The target is a DUF732 domain-containing protein from the Mycobacterium ulcerans group, possibly a single domain of it: MPTHDAFLVALGKAGITYPDAARAIAAAKWICQQVNNGTQTVDVVKQVQSSNSGLQEDGAAKFTAIAANAYCPAILSGHGANPPG

The starting binder, our first baseline, is a nanobody: QVQLQESGGGLVQAGGSLRLSCAASGSTGIILLWGWYRQAPGKQRELVAAIFRGGSALYANSVKGRFTISRDNAANTVYLQMNSLKPEDTAVYYCNVLSLVEDGYPDFYWGQGTQVTVSS

Here is the predicted structure of the unmutated complex.
């Protein structure tokens, strides 16, 4: 399946709502850009939450994980920086 | 499907410690995010801590400095070390995972919960 469709289906399964698909995809790509620029994943989650007042912290964490799996799976392995520990 | 079993709950005096465990079994796939949630009577379920597959962790403000989330990849298990417990930590604690199981689509799975009771 195309990456965008799989991403949007995963958001639906998580109960995450979005104004439209293009904005959700843009937010996912923005997340990946922040991590590639050196922002820690937990700080990206906080930024997602603060920019989307309808998301609770758990929703922002779920969104970030789903977005990373779709667009920058290296973020899930720590590839954007030396692996921890 | 992913099956989650929490353990380690119980009764403890204020100031004490407990370590919760959540073991994942079944067709677990790739777990992207582990979460610990809690729900006290009459309150909404709230996120306590979460840890990404890559190791980044986040915490609710009410537990920062007291609770630590960690995972053991080989055992497919997540832990919550709870120190300096307070009566307000009394709740049922639930494990949650986001996993890639069916056809590569992520989905969420919940445990049945373990009771933590902190007496004064």
């Amino acid at each position: 399946m195309p990456t965008h469709d799989a991403f949007l289906v995963a958001l639906g399964k998580a109960g995450i709502t979005y104004p439209d698909a293009a904005r959700a995809i843009a937010a996912a790509k923005w997340i990946c850009q922040q991590v590639n620029n050196g922002t820690q994943t937990v700080d990206v989650v906080k930024q997602v939450q603060s920019s989307n007042s309808g998301l609770q912290e758990d929703g922002a964490a779920k969104f970030t994980a789903i977005a990373a799996n779709a667009y920058c799976p290296a973020i899930l392995s720590g590839h954007g920086a030396n692996p921890p520990g | 499907q992913v099956q989650l079993q929490e353990s380690g709950g119980g009764l403890v005096q204020a100031g004490g410690s407990l370590r919760l465990s959540c073991a994942a079994s079944g067709s677990t796939g790739i777990i992207l995010l582990w979460g610990w949630y809690r729900q006290a009577p009459g309150k909404q379920r709230e996120l306590v801590a979460a840890i990404f597959r890559g190791g980044s962790a986040l915490y609710a403000n009410s537990v920062k400095g007291r609770f630590t989330i960690s995972r053991d990849n080989a055992a497919n298990t997540v832990y919550l070390q709870m120190n300096s417990l307070k009566p307000e930590d009394t709740a049922v604690y639930y494990c949650n995972v986001l996993s890639l199981v069916e056809d590569g689509y992520p989905d969420f799975y919940w445990g049945q919960g373990t009771q933590v009771t902190v007496s004064s």

The site is mostly helical. The nanobody's CDR1 and CDR2 loops lie against target residues that include T41, V45, A61, A65 and L76, while CDR3 reaches across to A6, A10 and K13. Numbering runs sequentially along each chain and follows no antibody scheme. All structures and outcomes here are computed, with nothing measured in a laboratory.

We begin with Y to H at position 59 and F to W at position 108. Binder Y59 grazes target E57, and F108 rests against target K13, A14 and K62. Predicted affinity falls, and the baseline stays. The model cannot place this design reliably. Tryptophan may be too large for its niche, but the histidine could also be responsible.

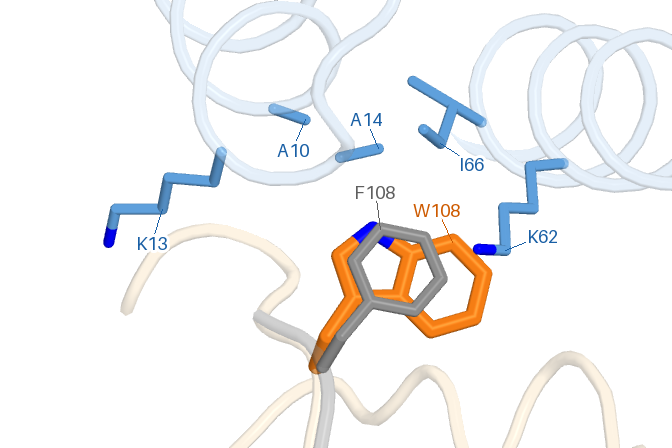
F to W at position 108 near target K13, A14 and K62, with the old side chain gray, the new one orange and target residues blue. Dashes in these pictures mark polar contacts in a single prediction; a bond that most other predictions lack is treated as absent in the text.

The next design takes F to L at position 52 and G to F at position 54, both in CDR2. F52 covers target T41, V45, A61, T64 and A65, and G54 makes a backbone hydrogen bond with target L76. The calculation disfavors the pair and gives no dependable pose. Leucine may underfill the broad patch, or the new ring may crowd the loop.

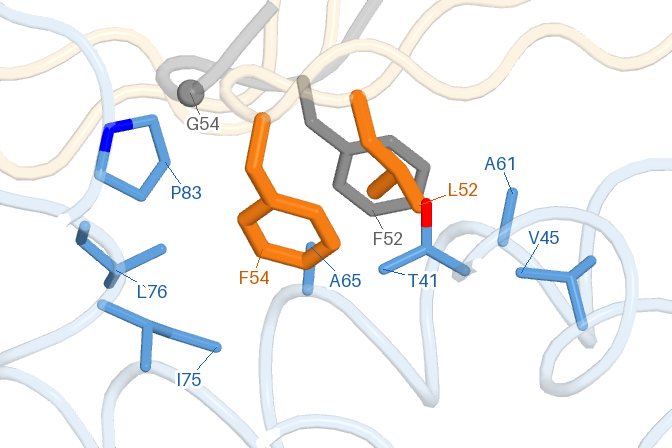
F to L at position 52 and G to F at position 54, near target T41, V45, A61 and L76.

Now try G to N at position 54, giving that glycine a side chain, with N to E at position 96, where the asparagine only brushes target K62. Predicted affinity rises, and this design becomes the baseline. N54 hydrogen-bonds to target T41 and packs against L76, E96 forms a salt bridge with target K62, and binder S56 settles against T41. Both substitutions supply a matching polar partner, so either could account for the gain.

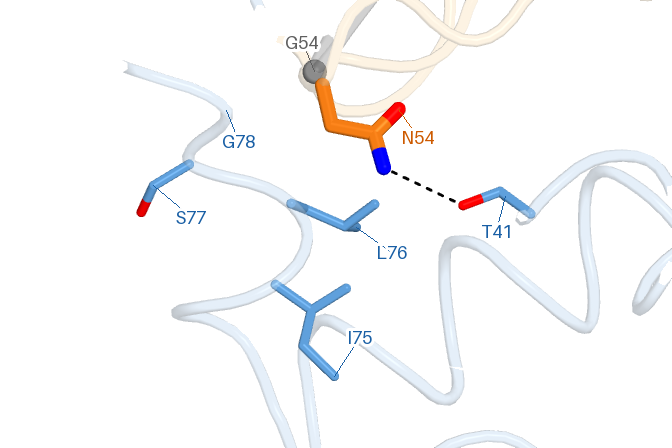
G to N at position 54, near target T41, I75 and L76.

Consider N to Y at position 54 and S to F at position 56, replacing two small residues that touch target T41. Predicted affinity falls sharply, leaving the baseline unchanged. No reliable complex emerges. Two rings so close together probably need more room than this edge of the site offers.

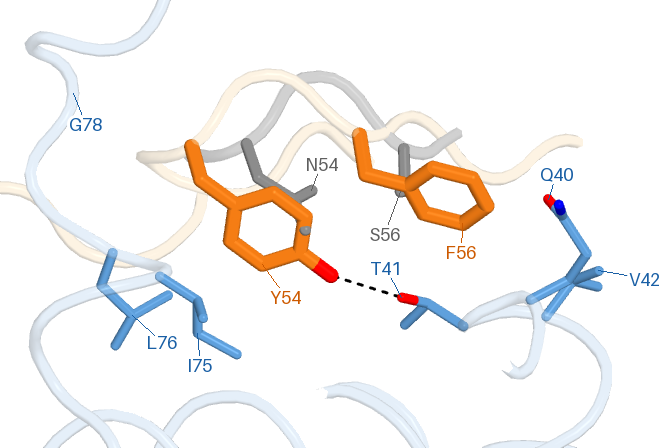
N to Y at position 54 and S to F at position 56, near target T41, V42 and L76.

Another design pairs S to Y at position 56, beside target T41, with L to V at position 100, which lies against target N69. It is disfavored by the calculation and set aside. Y56 keeps the T41 contact and hydrogen-bonds to target Q40, and binder Y37 gains a hydrogen bond to target D58, while V100 hardly reaches N69. Added hydrogen bonds do not guarantee a better prediction, and the contacts leave the cause unclear.

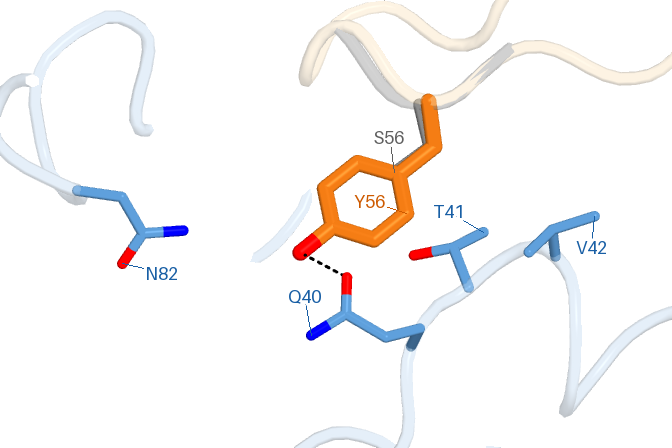
S to Y at position 56, near target Q40 and T41.

Next come L to V at position 33 and Y to L at position 59. L33 nestles among target A61, K62 and A65, whereas Y59 sits at the fringe by target E57. Predicted affinity falls steeply, and neither is kept. The pose is uncertain. A shorter side chain at 33 plausibly fails to reach the helix, though losing the tyrosine may also matter.

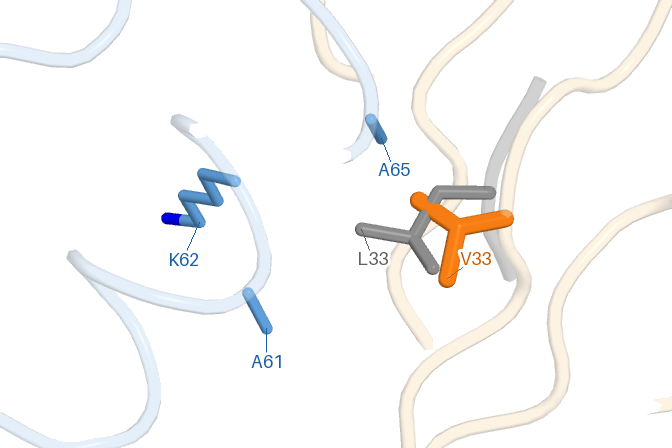
L to V at position 33, near target A61, K62 and A65.

Take L to P at position 32 and L to R at position 98. These leucines contact target N69 and I66, respectively. The calculation strongly disfavors the design, which has no trustworthy pose and is dropped. Proline could distort CDR1, and arginine would bring a positive charge to a nonpolar contact near target K62.

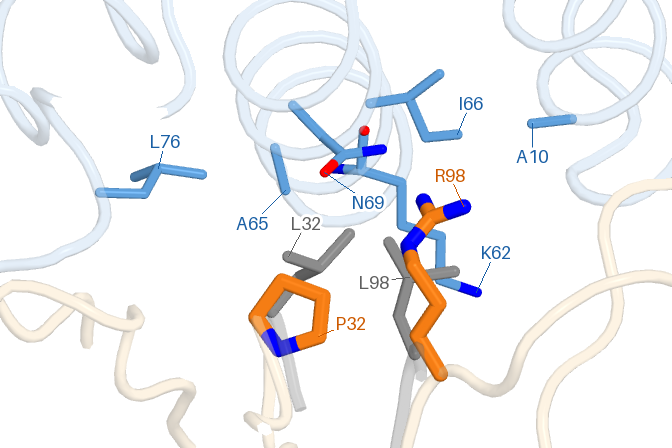
L to P at position 32 and L to R at position 98, laid onto the baseline's pose near target K62, I66 and N69.

The following design has N to L at position 54 and D to N at position 107. N54 hydrogen-bonds to target T41, and D107 forms a salt bridge with target K13. Predicted affinity falls, so the baseline holds. L54 packs against target I75 but cannot make the hydrogen bond, and binder S56 shifts from T41 to V42. N107 keeps only a neutral hydrogen bond to K13. Either lost polar interaction could explain the decline.

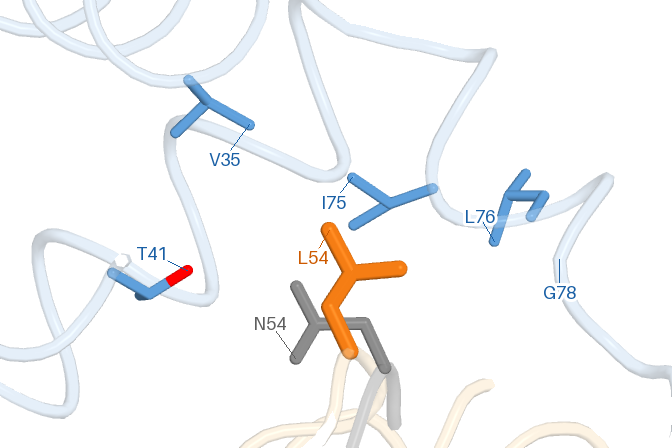
N to L at position 54, near target T41, I75 and L76.

Now apply F to Y at position 52 and R to Y at position 53. F52 occupies the patch around target V45 and A65, and R53 leans on target L76. The result is a large fall in predicted affinity, and the design is discarded. Y52 hydrogen-bonds to the backbone of target A61 but loses T64, while Y53 touches target L76 and S77. Burying a hydroxyl in a largely nonpolar patch may cost more than its bond repays, although Y53 cannot be cleared.

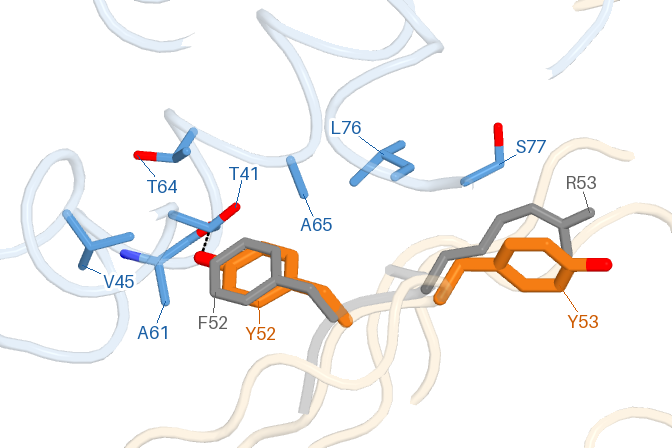
F to Y at position 52 and R to Y at position 53, near target A61, T64, L76 and S77.

We turn to I to R at position 30 and P to V at position 106. I30 has no steady contact with the target, and P106 rests on target A10. The calculation favors this design, making it the baseline. V106 keeps the A10 contact and adds a backbone hydrogen bond to target K13, while binder D107 loses its packing on that lysine. R30 finds no steady partner. Removing proline may let the CDR3 backbone adjust, though an indirect effect of R30 remains possible.

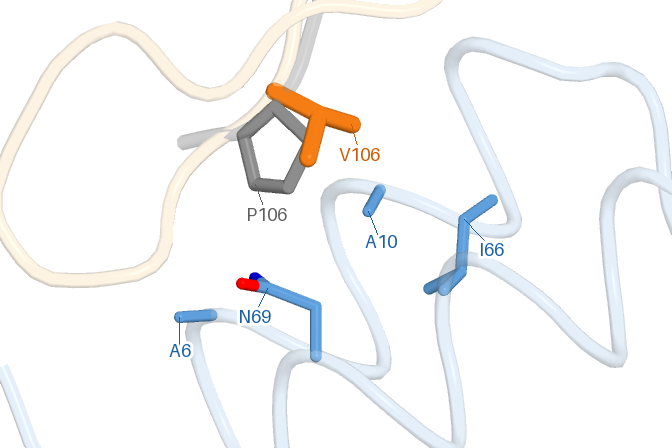
P to V at position 106, near target A6 and A10.

Next, combine N to R at position 54 with E to G at position 96. N54 now hydrogen-bonds to both target T41 and the backbone of I75, and E96 pairs with target K62. Predicted affinity falls far below the baseline, which is retained. The model finds no convincing pose. Glycine cannot form the salt bridge, and arginine is probably too long to mimic asparagine.

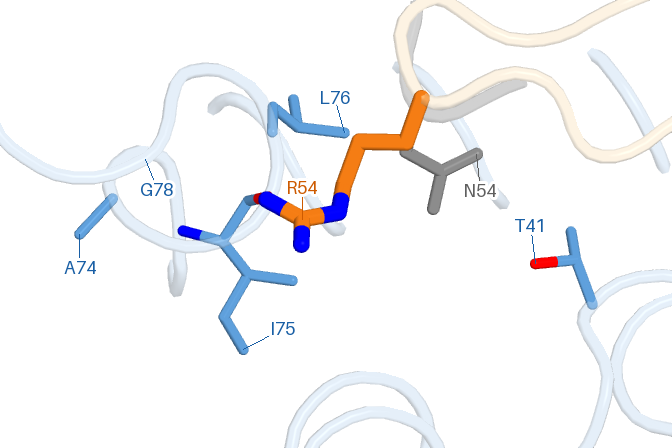
N to R at position 54, near target T41, I75 and L76.

F to L at position 52 returns, this time with F to Y at position 108. The first ring spans the patch around target A65, and the second meets target K13, A14 and K62. This pair is disfavored by the calculation and not adopted. Y108 preserves the old contacts, but L52 touches only A65. Binder L32, L33 and L58 also lose contacts, and E96 comes near the like charge of target D58. The smaller side chain at 52 is the likelier cause.

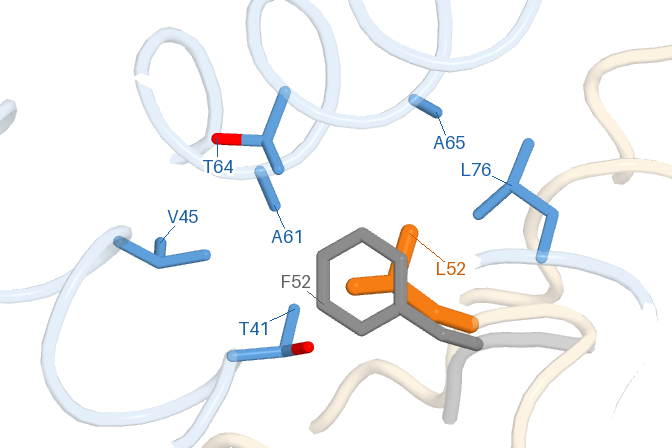
F to L at position 52, near target T41, V45, A61 and A65.

Consider R to I at position 53 with N to G at position 54. Both old residues touch target L76, and N54 also makes its hydrogen bonds. Predicted affinity falls, and the baseline stands. I53 still meets L76, but G54 has no lasting contact, and binder L32 loses L76. This suggests that the asparagine contributes in its own right, although the isoleucine's effect is not separated.

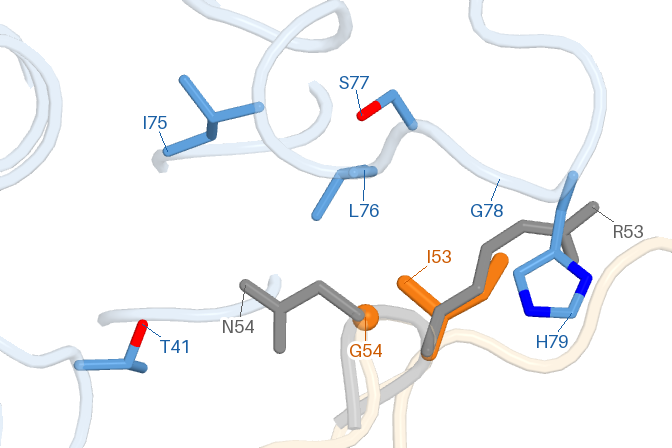
R to I at position 53 and N to G at position 54, near target T41, I75 and L76.

Then come E to Q at position 96 and D to W at position 107. E96 holds the salt bridge with target K62, while D107 only grazes target K13 in this baseline. The calculation heavily disfavors the design, so it goes no further. Q96 makes a neutral hydrogen bond to K62, and W107 scarcely touches K13. Binder V106 loses its bond to K13, N54 its bond to I75, and Y105 its contact with A6. Removing two negative charges near target lysines is a plausible cause, as is tryptophan's bulk.

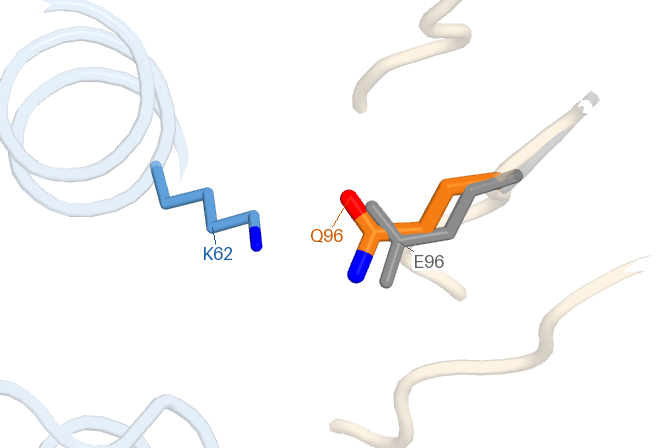
E to Q at position 96, near target K62.

Now take L to G at position 33 and G to K at position 104. L33 lies against target A61, K62 and A65, and the backbone of G104 hydrogen-bonds to target N69. Predicted affinity falls greatly, and both are rejected. The pose is again unreliable. Glycine at 33 would leave a gap, and lysine at 104 may prevent a loop shape that glycine allows.

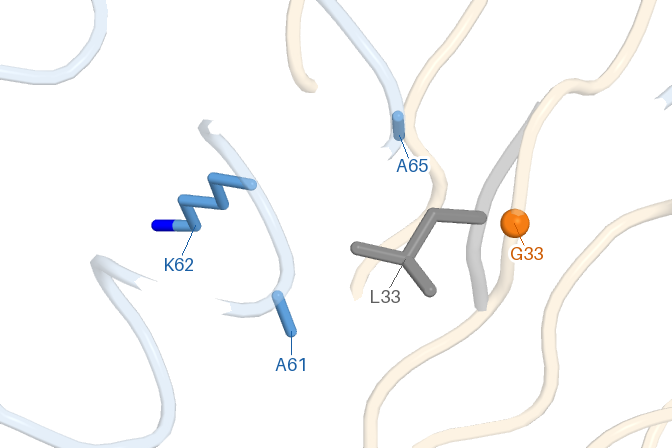
L to G at position 33, laid onto the baseline's pose near target A61, K62 and A65.

Another design joins F to V at position 52, on the patch around target V45 and A65, with N to D at position 54, between target T41 and I75. It is strongly disfavored by the calculation, yields no credible pose and leaves the baseline in place. Valine is probably too small for the patch. Aspartate matches asparagine in size, but cannot donate a hydrogen bond to a backbone carbonyl.

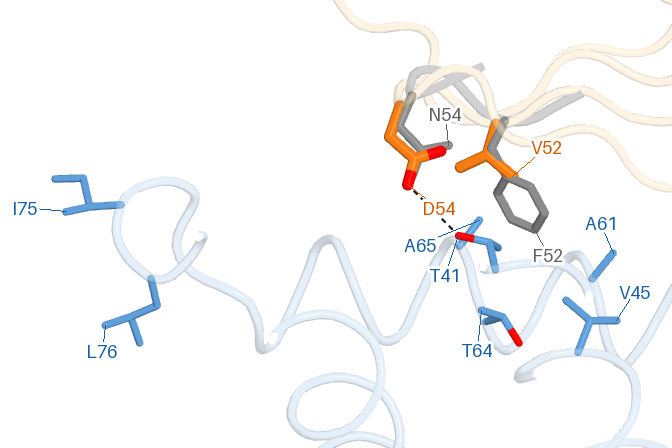
F to V at position 52 and N to D at position 54, near target T41, V45, A65 and I75.

Next are R to A at position 53 and L to V at position 100. R53 leans on target L76, and L100 by now only skims target N69. Predicted affinity rises, and the design becomes the baseline. A53 still packs on L76, and V100 remains marginal. Binder R30 gains a hydrogen bond to target N69, L32 reaches A65, and L98 meets K62 as F108 leaves it. Trimming side chains may let the loops settle closer. Since V100 also appeared in a disfavored design, its own value is uncertain.

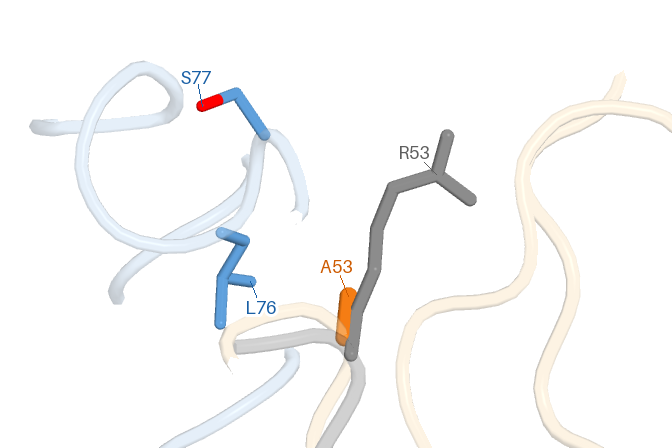
R to A at position 53, near target L76 and S77.

This baseline is the best design overall, with a confidently modelled interface and a predicted affinity far above that of the start. It carries R30, A53, N54, E96, V100 and V106: QVQLQESGGGLVQAGGSLRLSCAASGSTGRILLWGWYRQAPGKQRELVAAIFANGSALYANSVKGRFTISRDNAANTVYLQMNSLKPEDTAVYYCEVLSVVEDGYVDFYWGQGTQVTVSS

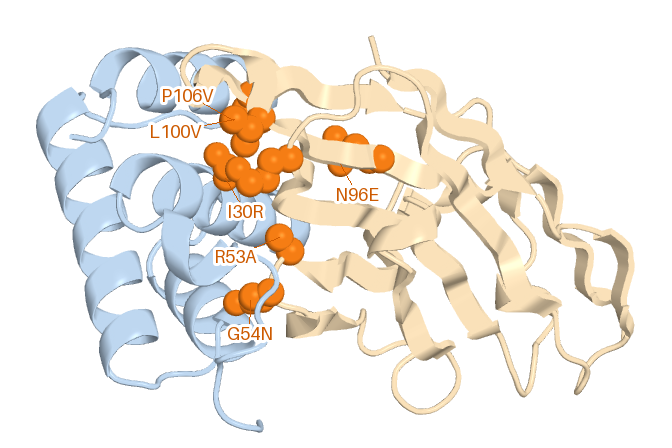
The whole final complex, with the target pale blue, the binder pale orange and side chains that differ from the start as orange spheres.

Every substitution was tested in a pair, so the lessons are inferences. The predictions favor a nonpolar core, with binder F52 over target V45, A61 and A65, and leucines at 32, 33 and 98 along the helix from target A61 to N69. Around it they favor well-matched polar partners: N54 for target T41 and the I75 backbone, E96 for target K62, and D107 for target K13. Alanine suffices at binder position 53, and valine at 106 keeps the contact with target A10 while its backbone bonds to K13. The predictions argue against shrinking the side chains at 33 or 52, adding a hydroxyl at 52, placing bulky residues at 54 or 56, and removing the negative charges that face the target's lysines.